Client: The target is small nuclear ribonucleoprotein Sm D2.

Target sequence: MKSEVTIEENRDNPEDGPLGLLSECVKDNAQVLINCRNNRKILGRVKAFDRHCNLLLTGVREIWVEVVKDKKKKKKINKDRYISILFLRGDSVILILRNPK

Starting minibinder: SSREPFQVLLFRRSAGGRRPIQLRFPRASAEVVHPKKGRPNAEEIFKILSKRFPDFDEKLAEEILEAMEDYFELVLNQ

Modelled complex:
């Protein structure tokens, strides 16, 4: 009956802790969603990573929202761009999300 | 089973450095990300994490829920 959110922090074994998720992503060529501190969302596949969670991503779709003023109201405009290979510094990352099968 | 749990690495900036936390949302929580239900479950996520991490940021709980909804729309729902 352990249906609660599971929280784990592991500094000693990268394959058993949070870095284990990244290892599985590389192995499975999994697509992940990454929220970055610059209000960008990154959808891509993890090719490689290091112990600081710097990421090498492929097939990247970067997604963000721009707010523009149009007279007396604000409009939100969705933007995206595609990047074949992206190096993402780990200190830019807020979260990485995957739905494993 | 077509509904697998979400896994999230969460990068906090609170004291103690930048070690990520791994969260796993079990299948019973899949309704948390259902677009038709709105966002009542962000407060539940916040309550659970606040018990374990007293200085947990409520905004971060909302970002987690938003990311799940985005993943559903962009990856799962086509």
């Amino acid at each position: 009956m352990k249906s609660e959110v599971t929280i784990e922090e592991n500094r000693d074994n990268p394959e058993d802790g949070p870095l284990g998720l990244l290892s599985e992503c590389v192995k499975d060529n999994a697509q992940v969603l990454i929220n970055c501190r610059n209000n960008r969302k990154i959808l891509g596949r993890v090719k490689a990573f290091d112990r600081h969670c710097n990421l090498l991503l492929t097939g990247v779709r970067e997604i963000w929202v721009e707010v523009v003023k149009d007279k007396k109201k604000k409009k939100k405009i969705n933007k995206d761009r595609y990047i074949s290979i992206l190096f993402l510094r780990g200190d830019s990352v807020i979260l990485i999300l995957r739905n494993p099968k | 089973s077509s509904r697998e749990p979400f896994q999230v690495l969460l990068f906090r900036r609170s004291a103690g450095g930048r070690r990520p936390i791994q969260l796993r949302f079990p299948r019973a929580s899949a309704e948390v990300v259902h677009p038709k239900k709105g966002r009542p479950n962000a407060e539940e996520i916040f309550k659970i994490l606040s018990k374990r991490f007293p200085d947990f940021d409520e905004k971060l709980a909302e970002e987690i829920l938003e990311a799940m909804e985005d993943y559903f729309e962009l990856v799962l729902n086509q």

Consultant: Every structure and binding outcome here is a computed prediction rather than a measurement.

Client: In the binder, Q7 on the first strand rests against target L21 and P100 and shares a backbone hydrogen bond with R98, while L74 on the third helix meets target I63. Is the Q7M, L74Q variant an improvement over the starting design?

Consultant: No, it's predicted to be a large step backward. No reliable pose emerges, so the new contacts are unknown. Methionine removes a polar amide and glutamine replaces a hydrophobic contact, and either could be responsible. The starting sequence remains the working design.

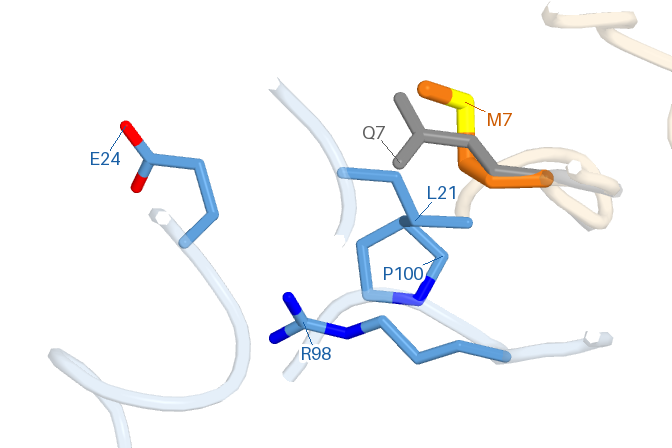
Q7M near target L21, R98 and P100, with the old side chain gray, the new one orange and target residues blue. Here and below, any dashes link polar atoms that lie close in one sampled model; the discussion ignores those that don't recur across predictions.

Client: Binder L9, on the first strand, contacts target P18, L22 and I96 and pairs with the I96 backbone. E63, on the third helix, touches target I94. Does L9H with E63A hurt binding?

Consultant: Yes, it badly hurts predicted binding, and the binder's placement becomes uncertain. A polar histidine probably suits that hydrophobic patch poorly, although E63A may contribute.

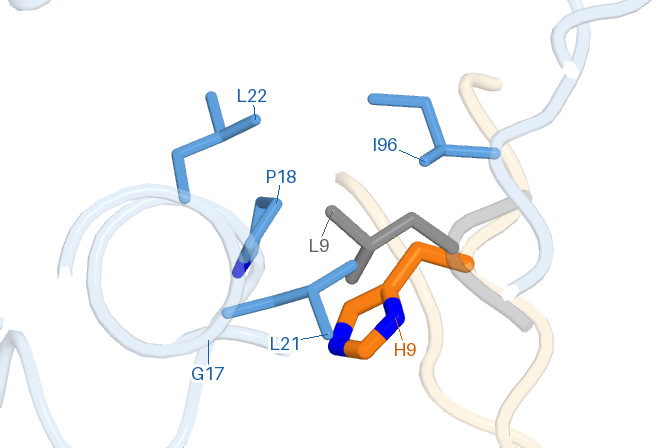
L9H among target P18, L21, L22 and I96.

Client: At those same positions, facing target P18, L22, I96 and I94, does L9Y with E63P leave binding intact?

Consultant: No, it severely impairs modelled binding, again without a trustworthy pose. Tyrosine may be too bulky for leucine's place, and proline, which lacks a backbone NH, may disrupt the helix.

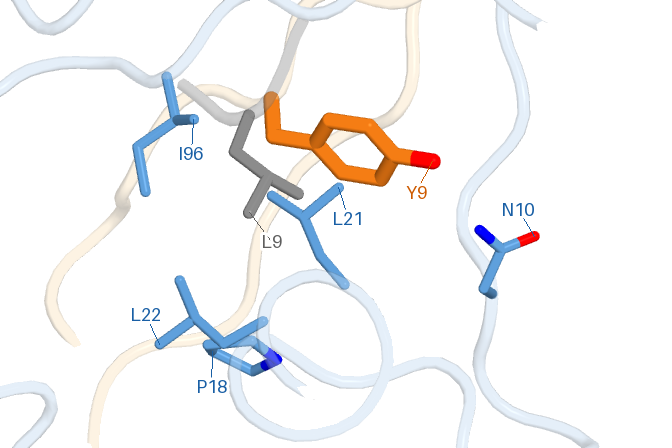
L9Y beside target P18, L21, L22 and I96.

Client: Binder loop residue P5 grazes target R98, N99 and P100, and V8 on the first strand lies against target L97. State whether P5L with V8S is favourable or unfavourable for binding.

Consultant: Strongly unfavourable in the prediction, with no dependable contacts to inspect. Serine is less hydrophobic than valine and less inclined to form a strand, so V8S is a plausible cause, though it isn't isolated.

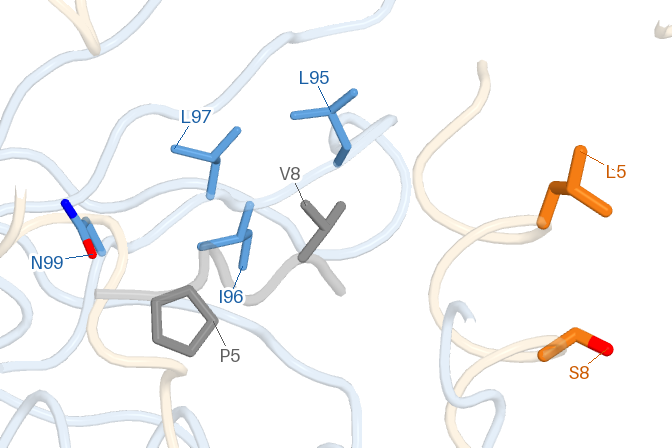
V8S and P5L laid onto the earlier design's pose, near target L95, I96, L97 and N99.

Client: On the binder's third helix, A67 touches target L95 and L74 touches target I63. Does the A67Q, L74V variant hold on more tightly?

Consultant: Seemingly not; its predicted grip loosens greatly, and its position is unresolved. Glutamine may crowd a spot where alanine fits, while valine has less reach than leucine and is less comfortable in a helix.

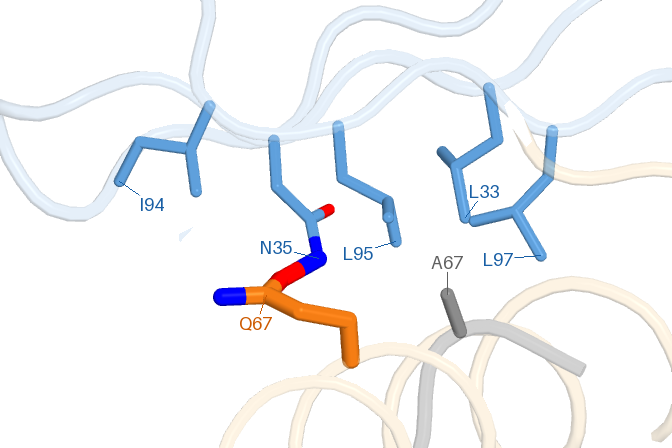
A67Q near target L33, N35, L95 and L97.

Client: Binder loop residue F6 lies against target L97 and N99, and L49 on the second helix meets target I7. Is the F6K, L49D variant an improvement over the working design?

Consultant: No, it's a major step backward in computed binding, and no convincing complex forms. Both substitutions put charges at hydrophobic contacts, where shedding their surrounding water is probably costly.

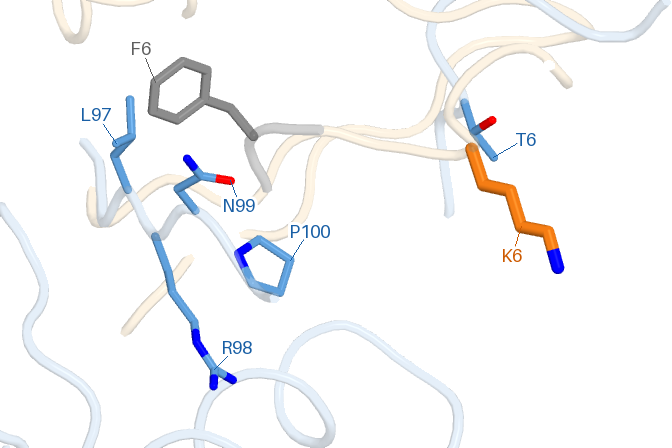
F6K laid onto the earlier design's pose, beside target L97, R98, N99 and P100.

Client: Binder F6 shares target L97 with M68 of the third helix. Does the chemically milder pair F6Y and M68L hurt binding?

Consultant: Yes, it's expected to hurt, and the pose is too uncertain to show why. An added hydroxyl or a branched replacement for flexible methionine could upset the fit around target L97.

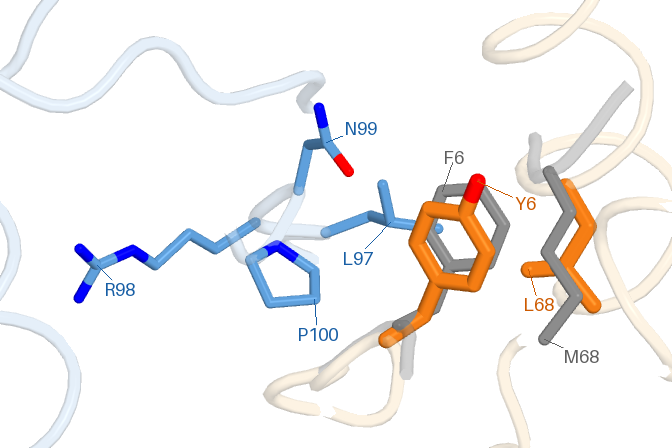
F6Y and M68L around target L97, R98, N99 and P100.

Client: Binder loop residue E4 touches target P100 and K101. F11, on the first strand, contacts target C53, V93, I94 and I96 and pairs with the I94 backbone. Does E4D with F11E leave binding intact?

Consultant: No, predicted binding is heavily impaired, with no reliable placement. E4D keeps its charge, whereas F11E brings an acid to a largely nonpolar surface. That makes F11E the likelier cause, without clearing E4D.

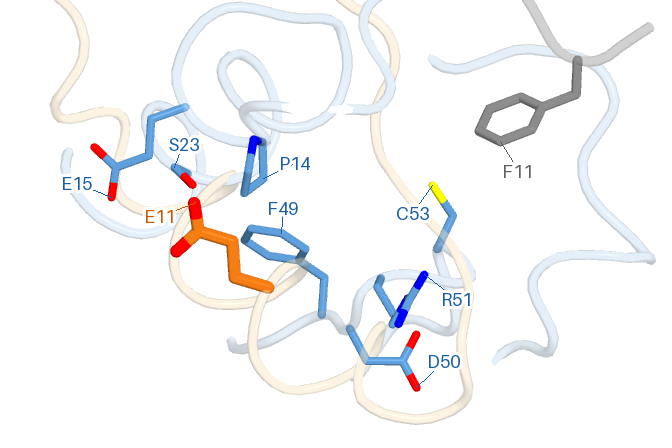
F11E laid onto the earlier design's pose, near target F49, D50, R51 and C53.

Client: Binder L10, on the first strand, only brushes target I94 and L95, while binder L74 meets target I63. Is L10D with L74K favourable or unfavourable?

Consultant: Very unfavourable, as modelled, and the complex is poorly defined. Aspartate is a weak strand former and would sit near hydrophobic side chains. Lysine may likewise be a poor partner for target I63.

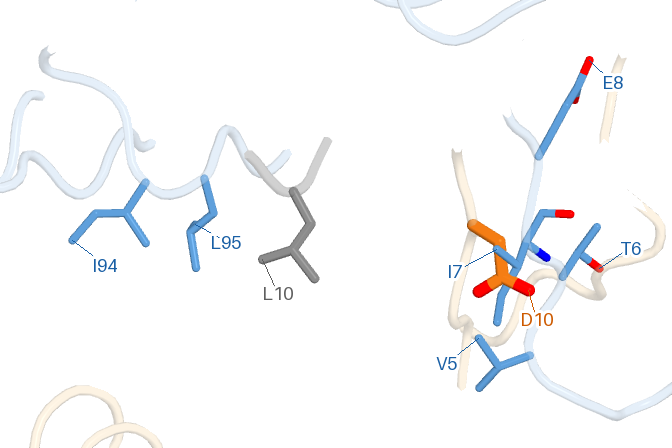
L10D laid onto the earlier design's pose, near target V5, I7, I94 and L95.

Client: A30, on the binder's first helix, has no lasting target contact, and loop residue F53 leans on target I7. Does the A30G, F53L variant hold on more tightly?

Consultant: Seemingly yes; predicted binding improves, and this becomes the working design. L53 still meets target I7, G30 stays clear of the target, and binder P20 loses its contact with target P18. An aromatic ring appears unnecessary at position 53, but the contacts don't explain the gain.

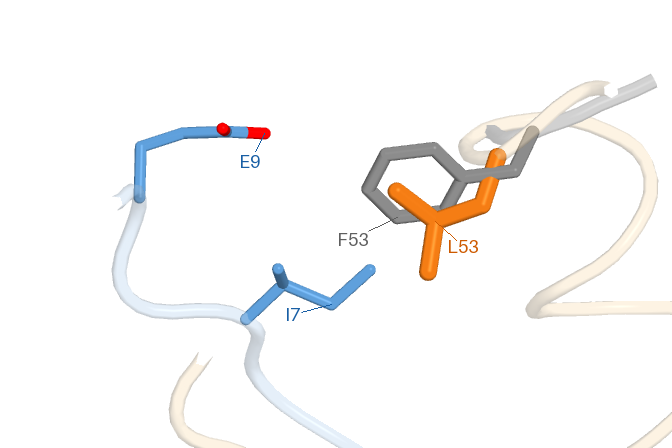
F53L beside target I7 and E9.

Client: Binder R13, on the first strand, sits against the like-charged target R37. R19, on the second strand, forms a salt bridge with target D12. Is the R13Q, R19H variant an improvement?

Consultant: No, it's predicted to be on par, so it isn't kept. Neither new residue holds a steady target contact. Binder L10, R18 and P20 gain contacts, while Q7 and F11 lose some. Relief from charge repulsion may offset the lost salt bridge.

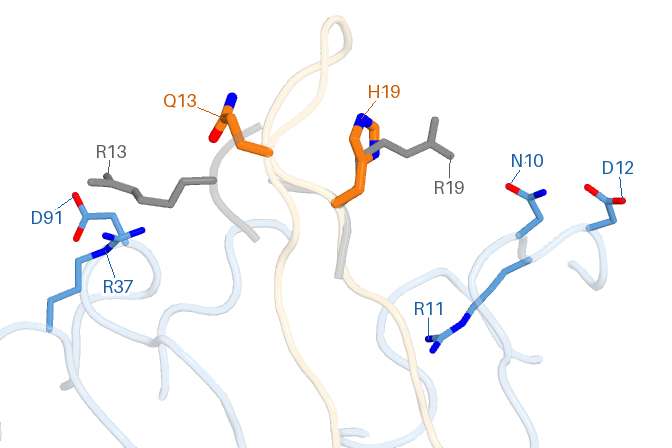
R19H and R13Q with target D12, R37 and D91.

Client: Binder F6 rests on target L97 and N99, while S29 on the first helix makes no consistent contact. Does F6H with S29E hurt binding?

Consultant: Yes, it hurts computed binding. H6 touches and hydrogen-bonds to target N99 but gives up L97, and E29 remains unengaged. Binder P20, R27 and L76 gain contacts, apparently too little to compensate. Hydrophobic cover for target L97 may matter more than the new hydrogen bond.

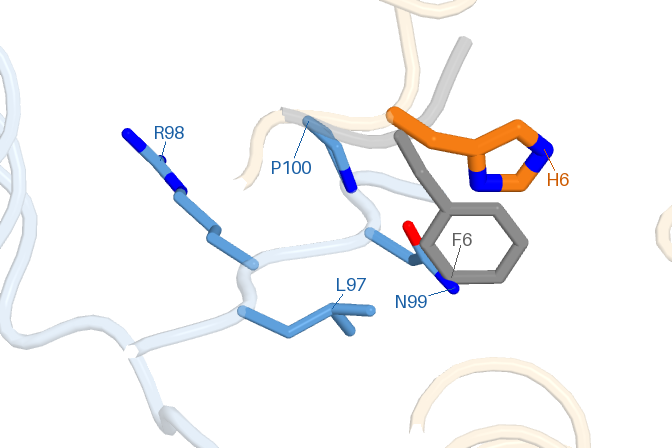
F6H beside target L97, R98, N99 and P100.

Client: Binder L10 skims target I94 and L95, and binder loop residue R27 has no stable partner on the target. Does L10M with R27Y leave binding intact?

Consultant: Yes, and it's predicted to improve it, so both join the working design. M10 settles against target L95, while Y27 just grazes target N99. Binder Q7 and P20 gain contacts with target R98 and P18 respectively, although binder F11 loses its packing against target I94 and I96 and its backbone bond to I94. Methionine's flexible, nonpolar reach may help, but the credit can't be separated from R27Y.

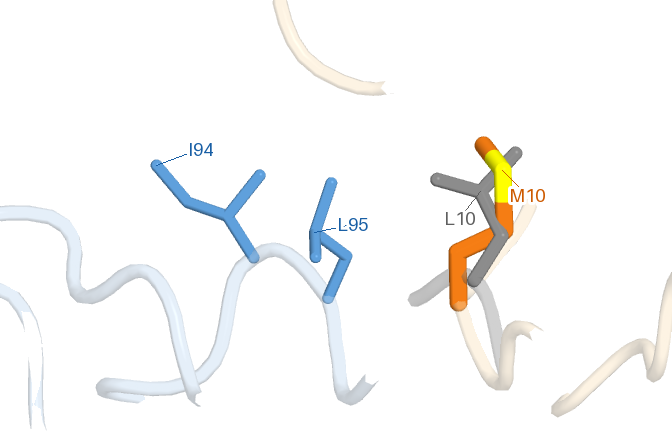
L10M next to target I94 and L95.

Client: Binder Q7 now contacts target L21, R98 and P100 and keeps its backbone bond to R98. Binder R13 has no persistent contact. State whether Q7G with R13E is favourable or unfavourable.

Consultant: Strongly unfavourable for predicted binding. G7 only brushes target L21, I96 and L97, and E13 finds no partner. The backbone bond to target R98 passes to binder F6, and binder E4, P5 and F6 lose contacts with target N99. Glycine's flexibility may let the strand slip out of register.

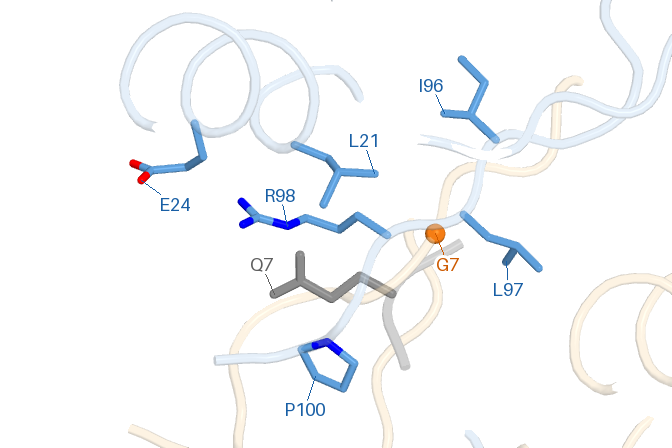
Q7G among target L21, I96, L97, R98 and P100.

Client: Binder L49 rests against target I7, and binder L53 now just grazes target E9. Does the L49W, L53K variant hold on more tightly?

Consultant: Seemingly not; its modelled grip loosens sharply. W49 reaches target V5 and I7, and K53 touches target I7 and forms a salt bridge with E9. However, binder E4 and P5 lose their hydrogen bonds to target N99, and binder Q7 its packing against target R98. The larger side chains may shift the binder, gaining local contacts at the expense of others.

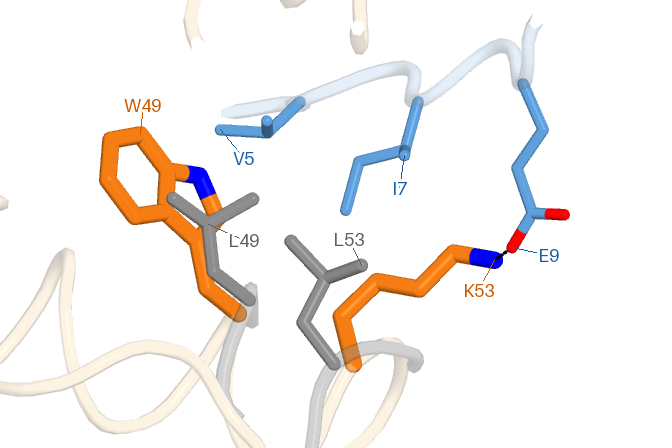
L49W and L53K near target V5, I7 and E9.

Client: The backbone of binder P5 hydrogen-bonds to target N99, while F56, in another binder loop, has no regular contact. Is the P5R, F56V variant an improvement over the working design?

Consultant: Yes, a predicted improvement, and both are carried forward. R5 only skims target R98, N99 and P100, and V56 makes no steady contact. Binder Q7 loses packing against target L21 and R98, as does binder L49 against target I7. These contacts don't account for the gain.

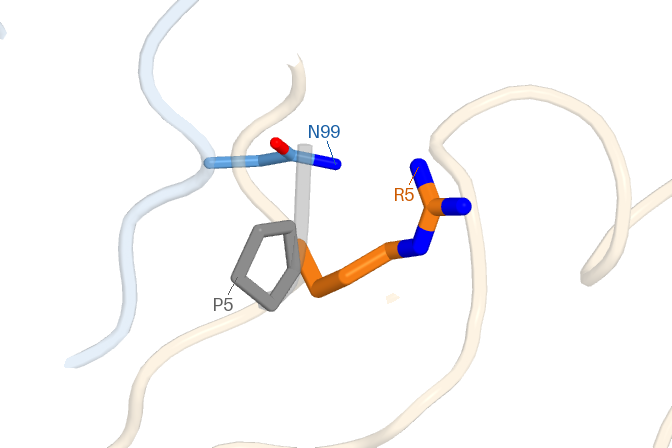
P5R beside target N99.

Client: Binder F6 still contacts target L97 and N99, with binder M68 also against L97. Does F6Y with M68A hurt binding?

Consultant: Yes, it hurts predicted binding considerably. Y6 keeps both contacts, but A68 scarcely reaches target L97. Binder Q7, A67 and D70 gain contacts, while Q22 loses a hydrogen bond to the backbone of target L21. Alanine probably leaves a gap. Still, both variants that replace M68 also carry F6Y, so the hydroxyl could share the blame.

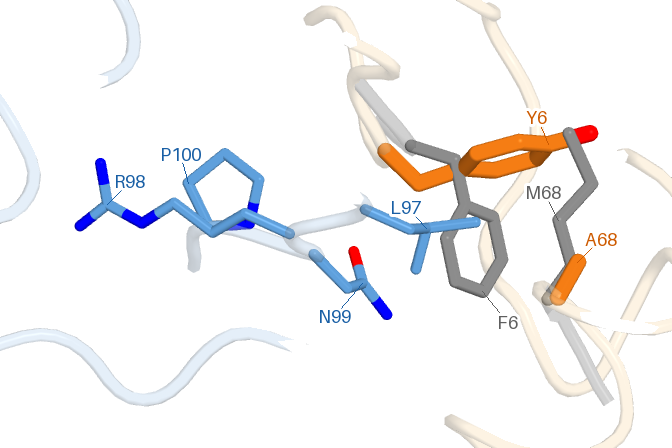
F6Y and M68A around target L97, R98, N99 and P100.

Client: F46, on the binder's second helix, has no sustained target contact, and binder E63 now lightly touches target N35, I94 and L95. Does F46Y with E63D leave binding intact?

Consultant: Yes, computed binding is essentially untouched, and the working design stays as it is. Y46 remains unengaged, and D63 brushes target N35 and L95. Conservative substitutions at these peripheral positions seem to be tolerated.

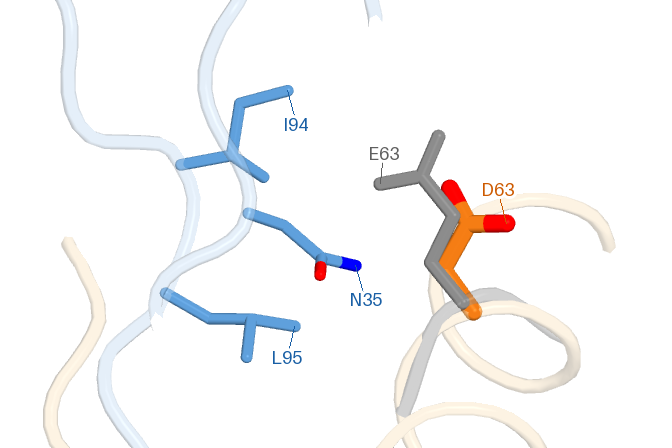
E63D near target N35, I94 and L95.

Client: Which design comes out best overall?

Consultant: The one carrying P5R, L10M, R27Y, A30G, F53L and F56V. It is predicted to bind far better than the start, with a confidently modelled interface.

Its sequence is: SSRERFQVLMFRRSAGGRRPIQLRFPYASGEVVHPKKGRPNAEEIFKILSKRLPDVDEKLAEEILEAMEDYFELVLNQ

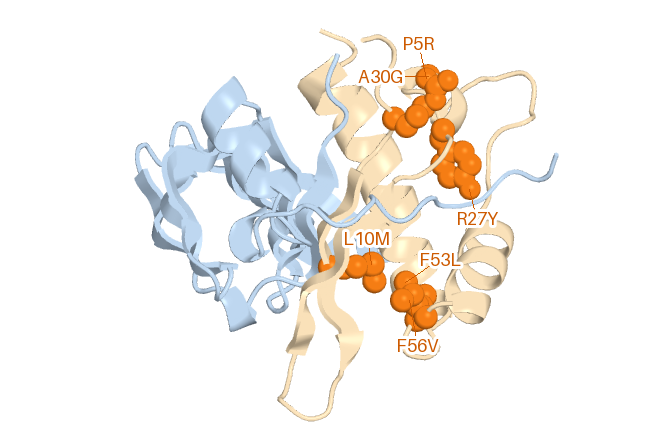
The whole final complex, with the target pale blue, the binder pale orange and side chains that differ from the start as orange spheres.

Client: What does this target want from a binder?

Consultant: The predictions favour a strand that pairs with the target's own, through backbone bonds from binder Q7 to target R98 and from binder L9 to target I96. Hydrophobic side chains surround that pairing. Binder F6, V8 and M68 gather around target L97, L9 fits against target P18, L19 and L22, M10 meets target L95, and F11 covers target C53 and V93. Phenylalanine at position 6 fares better than lysine, histidine or tyrosine, though each of those comes with a second substitution.

The target's N-terminal stretch offers another foothold, where binder L23, F25, I48, L49 and R52 enclose target V5 and I7, and binder R24 pairs with the backbone of target T6 and forms a salt bridge with E8. On the binder's third helix, acidic E66 and D70 complement target K41, and Y71 lies against target L97 while hydrogen-bonding to the backbone of target Q31. Most of these positions are never varied, so their support is structural only.

The predictions argue against charged or polar residues at the hydrophobic contacts, glycine in the pairing strand, proline in the third helix, and large changes in size at positions 9, 49, 67 and 68. Every variant replacing binder L74 also fares poorly. Because the substitutions come in pairs, these lessons are inferences. The predicted gains come from changes at the margins of the interface or away from it, with its hydrophobic centre largely preserved.